Interviewer: The target is the archaeal probable transcription termination protein NusA.

Target sequence: MLQPKIKLTSEEMKYMALFESTTGATVQDCLIDEKLGRIIFVAKPGDMGLAIGKGGKNINQLRRMTSRQIEVVEHADTPEGLIRNSLSPARIKEIRVTERPDKKIVVVEVDAQDKAIAIGKNGRTIDKTRLLVKRYFDIDHVVVQ

Starting minibinder: MTVTIELEFPGGLKIKARLRKEGDRLYANILAALDEEYRKKLAKGLRKIAKDFGFKSTVIIKPGPGNPTEEQNRERLLMTLFVLERRVDFLKRQ

Predicted complex (target, then binder):
Amino acid sequence: MLQPKIKLTSEEMKYMALFESTTGATVQDCLIDEKLGRIIFVAKPGDMGLAIGKGGKNINQLRRMTSRQIEVVEHADTPEGLIRNSLSPARIKEIRVTERPDKKIVVVEVDAQDKAIAIGKNGRTIDKTRLLVKRYFDIDHVVVQ
Amino acid sequence: MTVTIELEFPGGLKIKARLRKEGDRLYANILAALDEEYRKKLAKGLRKIAKDFGFKSTVIIKPGPGNPTEEQNRERLLMTLFVLERRVDFLKRQ
């Protein structure tokens, strides 16, 4: 079984501490996506309500404190679960994981009305999903159909 | 199950950790750029974290390169324990 190595910078670790002190939710991981100017937090399963806060209070406070776009994804222990969480609220019909000798590929079939939601403006949602599944499951490609 | 974590601090200094779960036992092998006093504190802190999550533990910490300042030792100790606790939590759920 391949076991990806997780790297965290000092800045990412400091954001994890800030996330927990602001929201009360347990953070498992943090990725700074410099390309899109965002911080992606991976929250412990069950803690999304705390992470967001009533009326988005906590996530809005994080945005103000960091001056960055903030995204929170609930962790899942399978590629399928993490993809569903990351692409929410897009309606997913099917997720197929295909392992080739040298690559892992995931094909995600979404409701035709939700394809734009799954991709996100300028691809930001699908790119987030690709970062996460590469990080946790060493998946090389995610294709939205 | 094994998780491998590399924590990157300013100046190219790193703490590398491998945590392996076998049943109710946690094995931790850490290469840490910390003074001896702080490596002992890290080991003690991680053993307590493991116990709080219901693990019996074996913790081995080896010195990494560099001459950290007192402030660097304190910061690295605290940040490392913070991150490792979340990885022990993750391993417990597996």

Designer: Every structure and outcome here is a computed prediction, with no lab measurement behind it.

Interviewer: Does L7E hurt binding?

Designer: Yes, predicted binding falls sharply. Leu7, on the binder's first strand, rests against target Leu8 and Met13, and with glutamate no reliable complex emerges. Burying a charge among those greasy side chains is probably too costly.

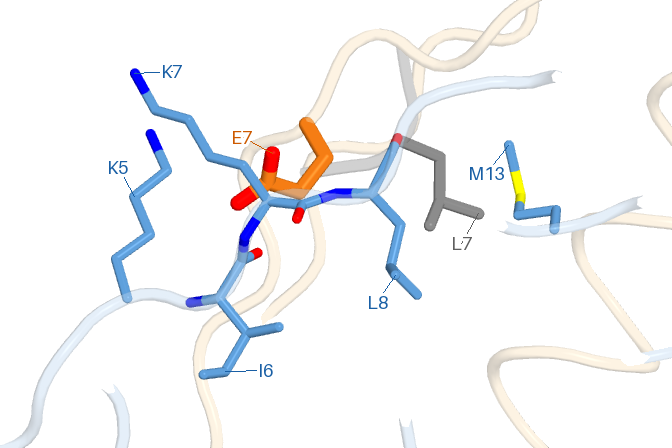
L7E, overlaid on the earlier design's pose, with the old side chain gray, the new one orange and target residues, including Leu8 and Met13, blue. Throughout, dashed lines are the polar contacts of just the one model drawn; a bond that most other predictions lack is treated as absent in the text.

Interviewer: Suppose we introduce M79L. What happens?

Designer: Binding is expected to improve greatly. Met79, on the binder's second helix, touches target Met13. Leucine keeps that contact and adds target Lys14, while binder Phe9 gains contact with target Ser10. The branched, less flexible side chain may fit more snugly. This becomes the best design so far.

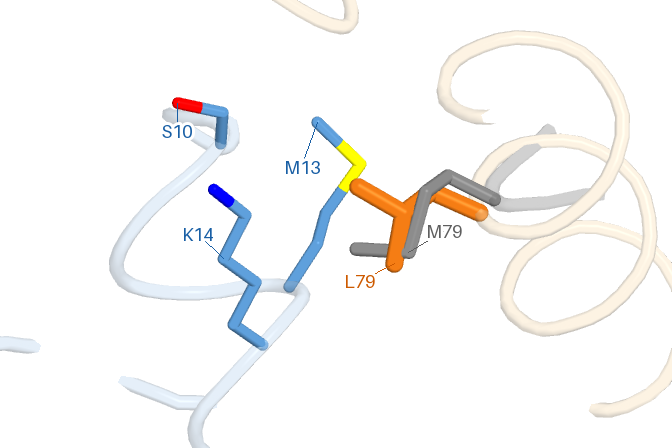
M79L beside target Ser10, Met13 and Lys14.

Interviewer: On top of that, does V83M help or hurt?

Designer: It hurts predicted binding badly. Binder Val83, a helical turn further on, nestles against target Leu8 and Met13. The methionine design cannot be placed with confidence, perhaps because a longer side chain has no room there.

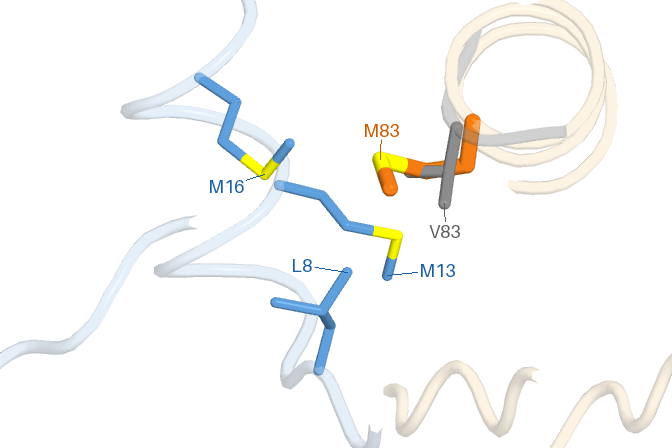
V83M with target Leu8, Met13 and Met16.

Interviewer: Does the I61V design bind more tightly than the best design so far?

Designer: No, modelled binding is essentially unchanged. Neither residue, on the binder's fourth strand, makes lasting contact with the target. The two chains' Met1 residues now meet, to no evident benefit, and Ile61 stays.

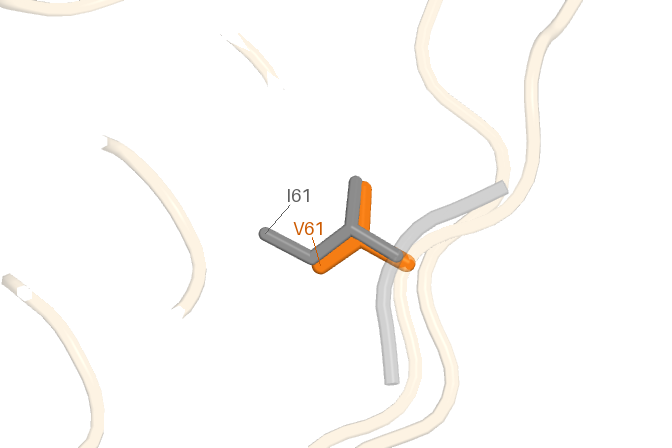
I61V, with no target residue near enough to draw.

Interviewer: Does F82I match, exceed or fall short of the best design so far?

Designer: It falls far short in the prediction. Phe82, on the binder's second helix, lies across target Met16, Ala17, Glu20 and Val27. Isoleucine yields no dependable bound structure, probably because it cannot cover the surface that the broad ring does.

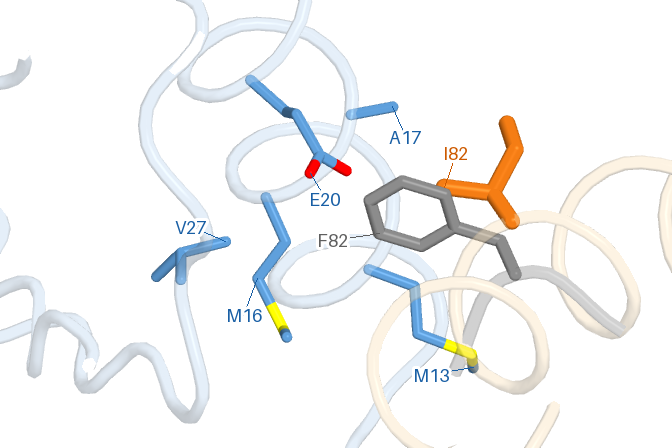
F82I facing target Met16, Ala17, Glu20 and Val27.

Interviewer: Does Q94R hurt binding?

Designer: Yes, the computed loss is large. Gln94, the binder's last residue, only grazes target Asp77. Arginine lies against it and forms a salt bridge, but binder Phe82 loses target Val27. The new charge pair looks favorable, so the contacts don't readily explain such a drop.

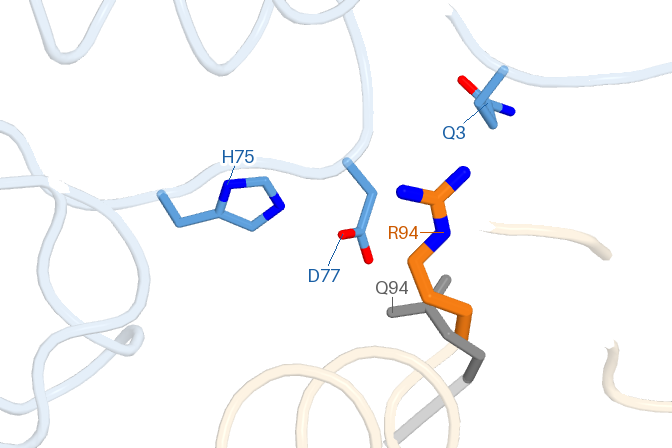
Q94R near target Gln3, His75 and Asp77.

Interviewer: What would happen with I5W?

Designer: Predicted binding would weaken greatly. Both side chains, on the binder's first strand, touch target Ile6. With tryptophan, however, binder Lys16 comes close to the likewise positive target Lys5, and binder Phe82 loses target Val27. The bulky ring may nudge the binder out of position.

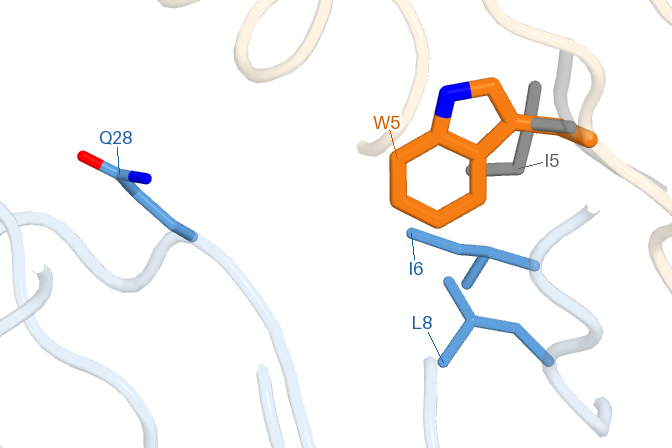
I5W beside target Ile6, Leu8 and Gln28.

Interviewer: Does E75D help or hurt?

Designer: It hurts modelled binding severely. Glu75, on the binder's second helix, forms a salt bridge with target Lys14, whereas aspartate holds no stable contact. The charge is the same, but a side chain one carbon shorter apparently cannot reach.

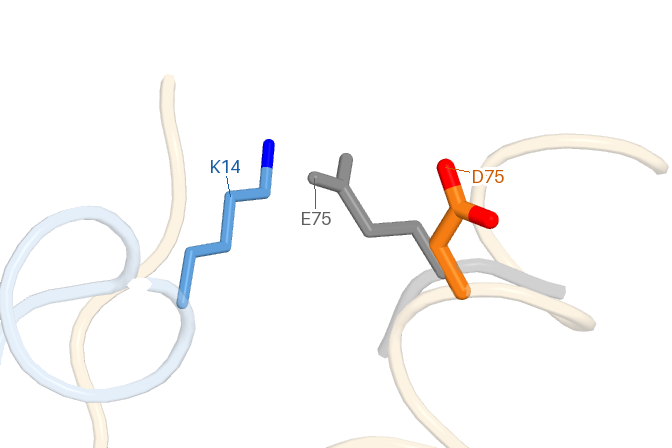
E75D with target Lys14.

Interviewer: Does R93H give tighter binding?

Designer: No, binding is predicted to be much weaker. Arg93, at the end of the binder's second helix, hydrogen-bonds to target Gln28 and leans on target Lys44 despite their shared charge. Histidine merely brushes Lys44. Losing the hydrogen bond and packing seems to outweigh any relief from repulsion.

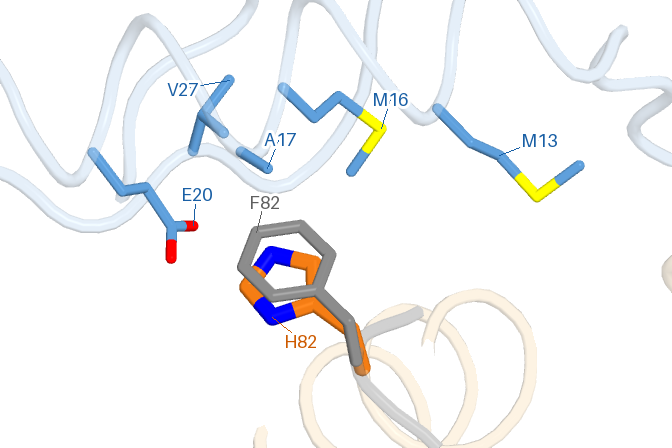
R93H near target Gln28, Lys44 and Pro45.

Interviewer: Does F82H match, exceed or fall short of the best design so far?

Designer: Its predicted binding falls far short. Histidine hydrogen-bonds to target Glu20, and binder Arg86 picks up target Thr26, but the phenylalanine's broad packing is gone. Together with F82I, this suggests that the position needs a ring that is both large and nonpolar.

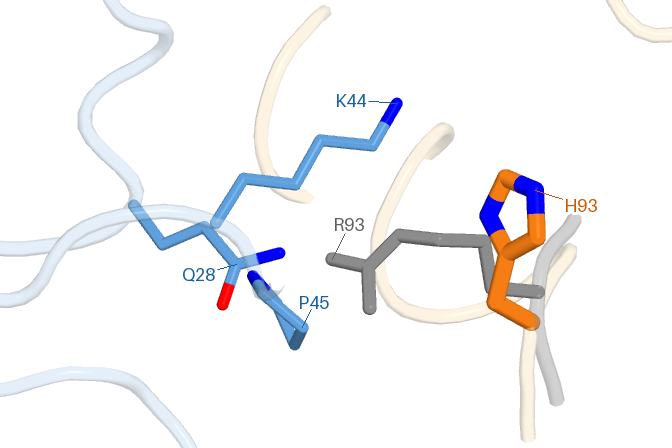
F82H facing target Met16, Ala17, Glu20 and Val27.

Interviewer: Does P10S hurt binding?

Designer: No, computed binding is about the same. Binder Pro10, on the first strand, only skims target Ser10, and serine makes no persistent contact, so there seems little to lose. Proline stays.

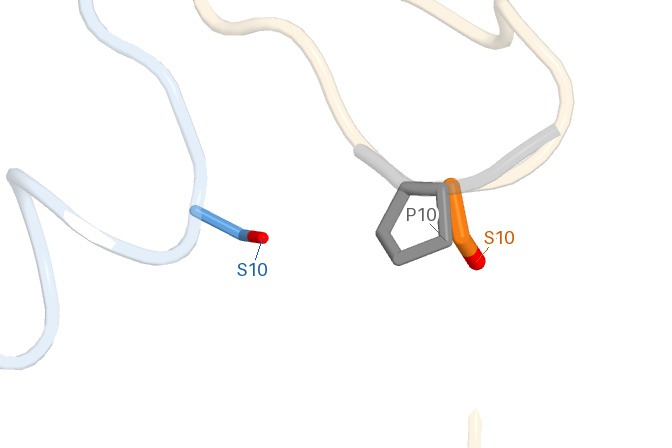
The binder's P10S swap beside target Ser10.

Interviewer: Suppose F9M goes in. What then?

Designer: Binding is expected to weaken greatly. Phe9, on the binder's first strand, presses against target Ser10 and Met13, and methionine keeps only Met13. A flexible chain is probably a poor substitute for the flat ring.

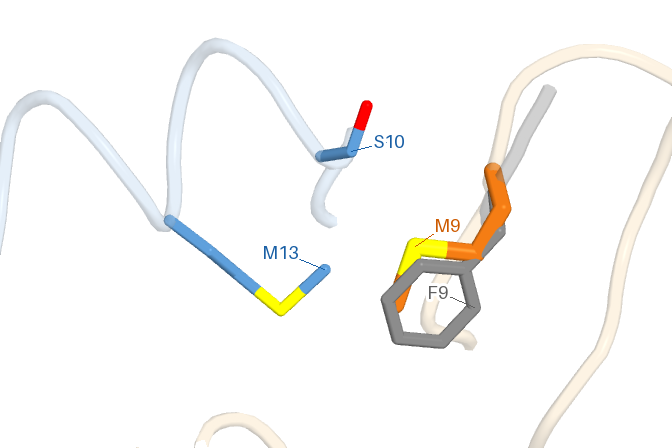
F9M with target Ser10 and Met13.

Interviewer: Does R76M help or hurt?

Designer: It helps predicted binding. Neither arginine nor methionine at this spot on the binder's second helix touches the target consistently, so the contacts don't explain the gain. The swap joins M79L in the best design so far.

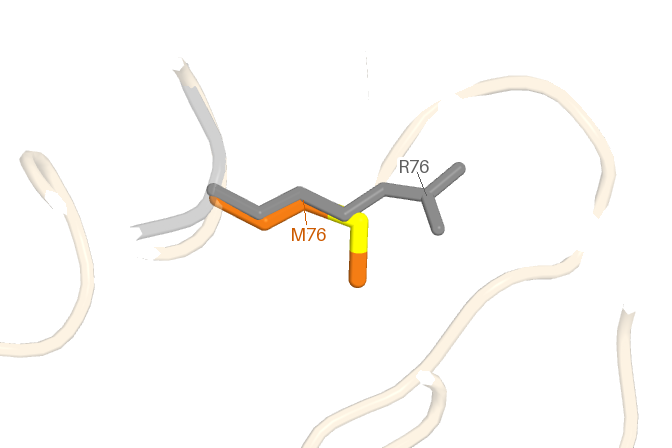
R76M, with no target residue close enough to show.

Interviewer: Does adding F90E make that design bind more tightly?

Designer: No, modelled binding is weaker. Phe90, on the binder's second helix, sits against target Gln3 and His75. Glutamate gives up that packing and puts a negative charge near target Asp77, which probably repels it.

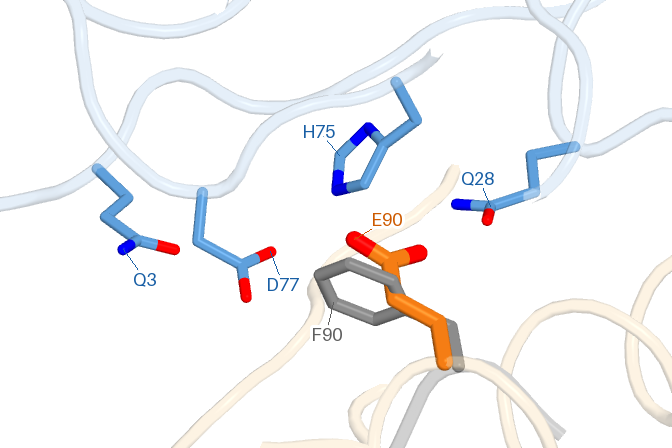
F90E near target Gln3, His75 and Asp77.

Interviewer: Does T4D match, exceed or fall short of the best design so far?

Designer: It roughly matches it in the prediction. Either residue, on the binder's first strand, touches target Lys5 and shares a backbone hydrogen bond with target Ile6. That bond needs no particular side chain, which may explain the tolerance. Binder Ile5 loses target Leu8 at no apparent cost, and Thr4 stays.

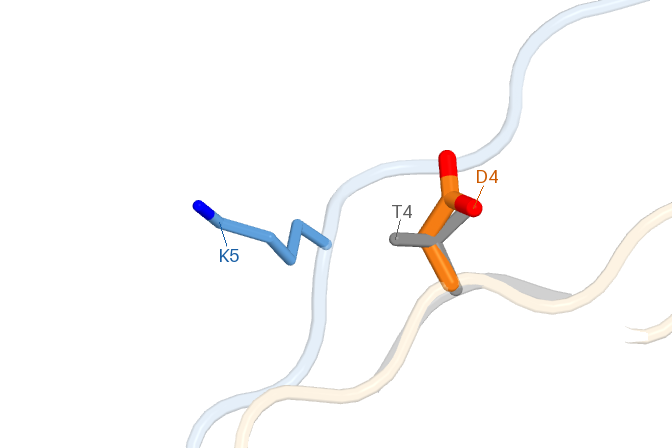
T4D beside target Lys5.

Interviewer: Does F9L hurt binding?

Designer: Yes, predicted binding drops steeply. In the best design so far, binder Phe9 rests on target Met13, while leucine scarcely reaches that residue or target Ser10. Binder Ile5 also loses target Leu8, but T4D tolerates that. As with F9M, the missing ring is the likelier cause.

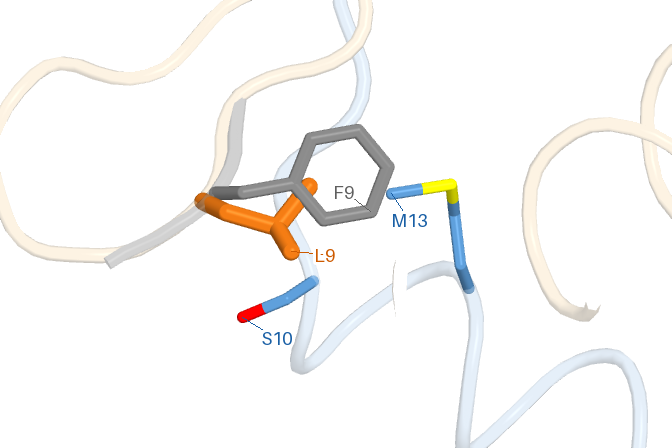
F9L with target Ser10 and Met13.

Interviewer: What would R86M do?

Designer: Computed binding would be far weaker. Arg86, on the binder's second helix, forms a salt bridge with target Glu20. Methionine lies against target Glu20 and Thr26 instead, and binder Ile5 loses target Ile6 and Leu8. Nonpolar contact apparently cannot replace the charge pair.

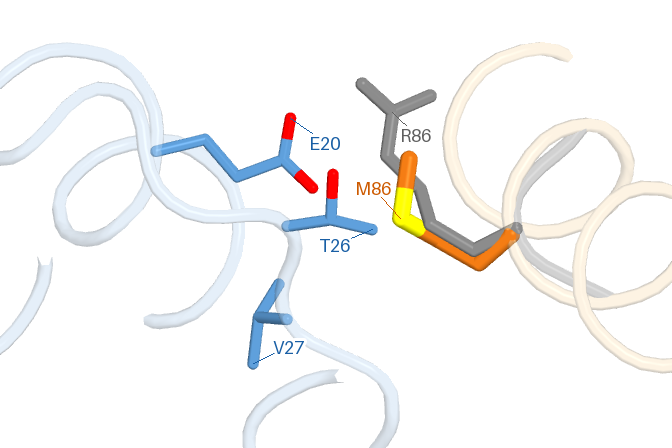
R86M near target Glu20, Thr26 and Val27.

Interviewer: Which design is best overall?

Designer: M79L/R76M, which has a confidently modelled interface and far better predicted binding than the start.

Final sequence: MTVTIELEFPGGLKIKARLRKEGDRLYANILAALDEEYRKKLAKGLRKIAKDFGFKSTVIIKPGPGNPTEEQNREMLLLTLFVLERRVDFLKRQ

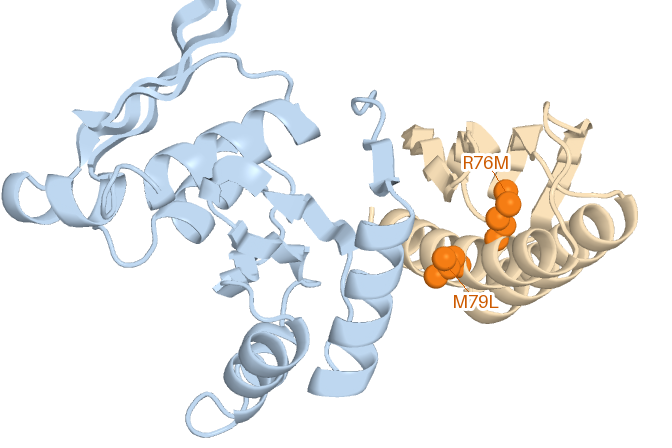
The final complex, with the target pale blue, the binder pale orange and the M79L/R76M side chains as orange spheres.

Interviewer: What does this target want from a binder?

Designer: The predictions favor a strand and a helix working together. On the strand, binder Thr4, Glu6 and Glu8 make backbone hydrogen bonds along target Ile6, Leu8 and Ser10. Nonpolar binder side chains surround target Met13: leucine at 7 and 79, phenylalanine at 9 and a compact valine at 83. Binder Phe82 spreads its ring over target Met16, Ala17 and Val27, and binder Phe90 meets target Gln3 and His75.

Around that core, the predictions favor long charged side chains, with binder Glu75, Arg86 and Arg93 reaching target Lys14, Glu20 and Gln28, respectively. They also prefer methionine to arginine at binder position 76, for no clear reason, while positions 4, 10 and 61 tolerate the swaps tried.

In the binder, they disfavor negative charge at 7 or 90, extra bulk at 5 or 83, replacing phenylalanine at 9 or 82, and shorter side chains at 75, 86 or 93. Arginine at 94 is disfavored too, even though it adds a salt bridge.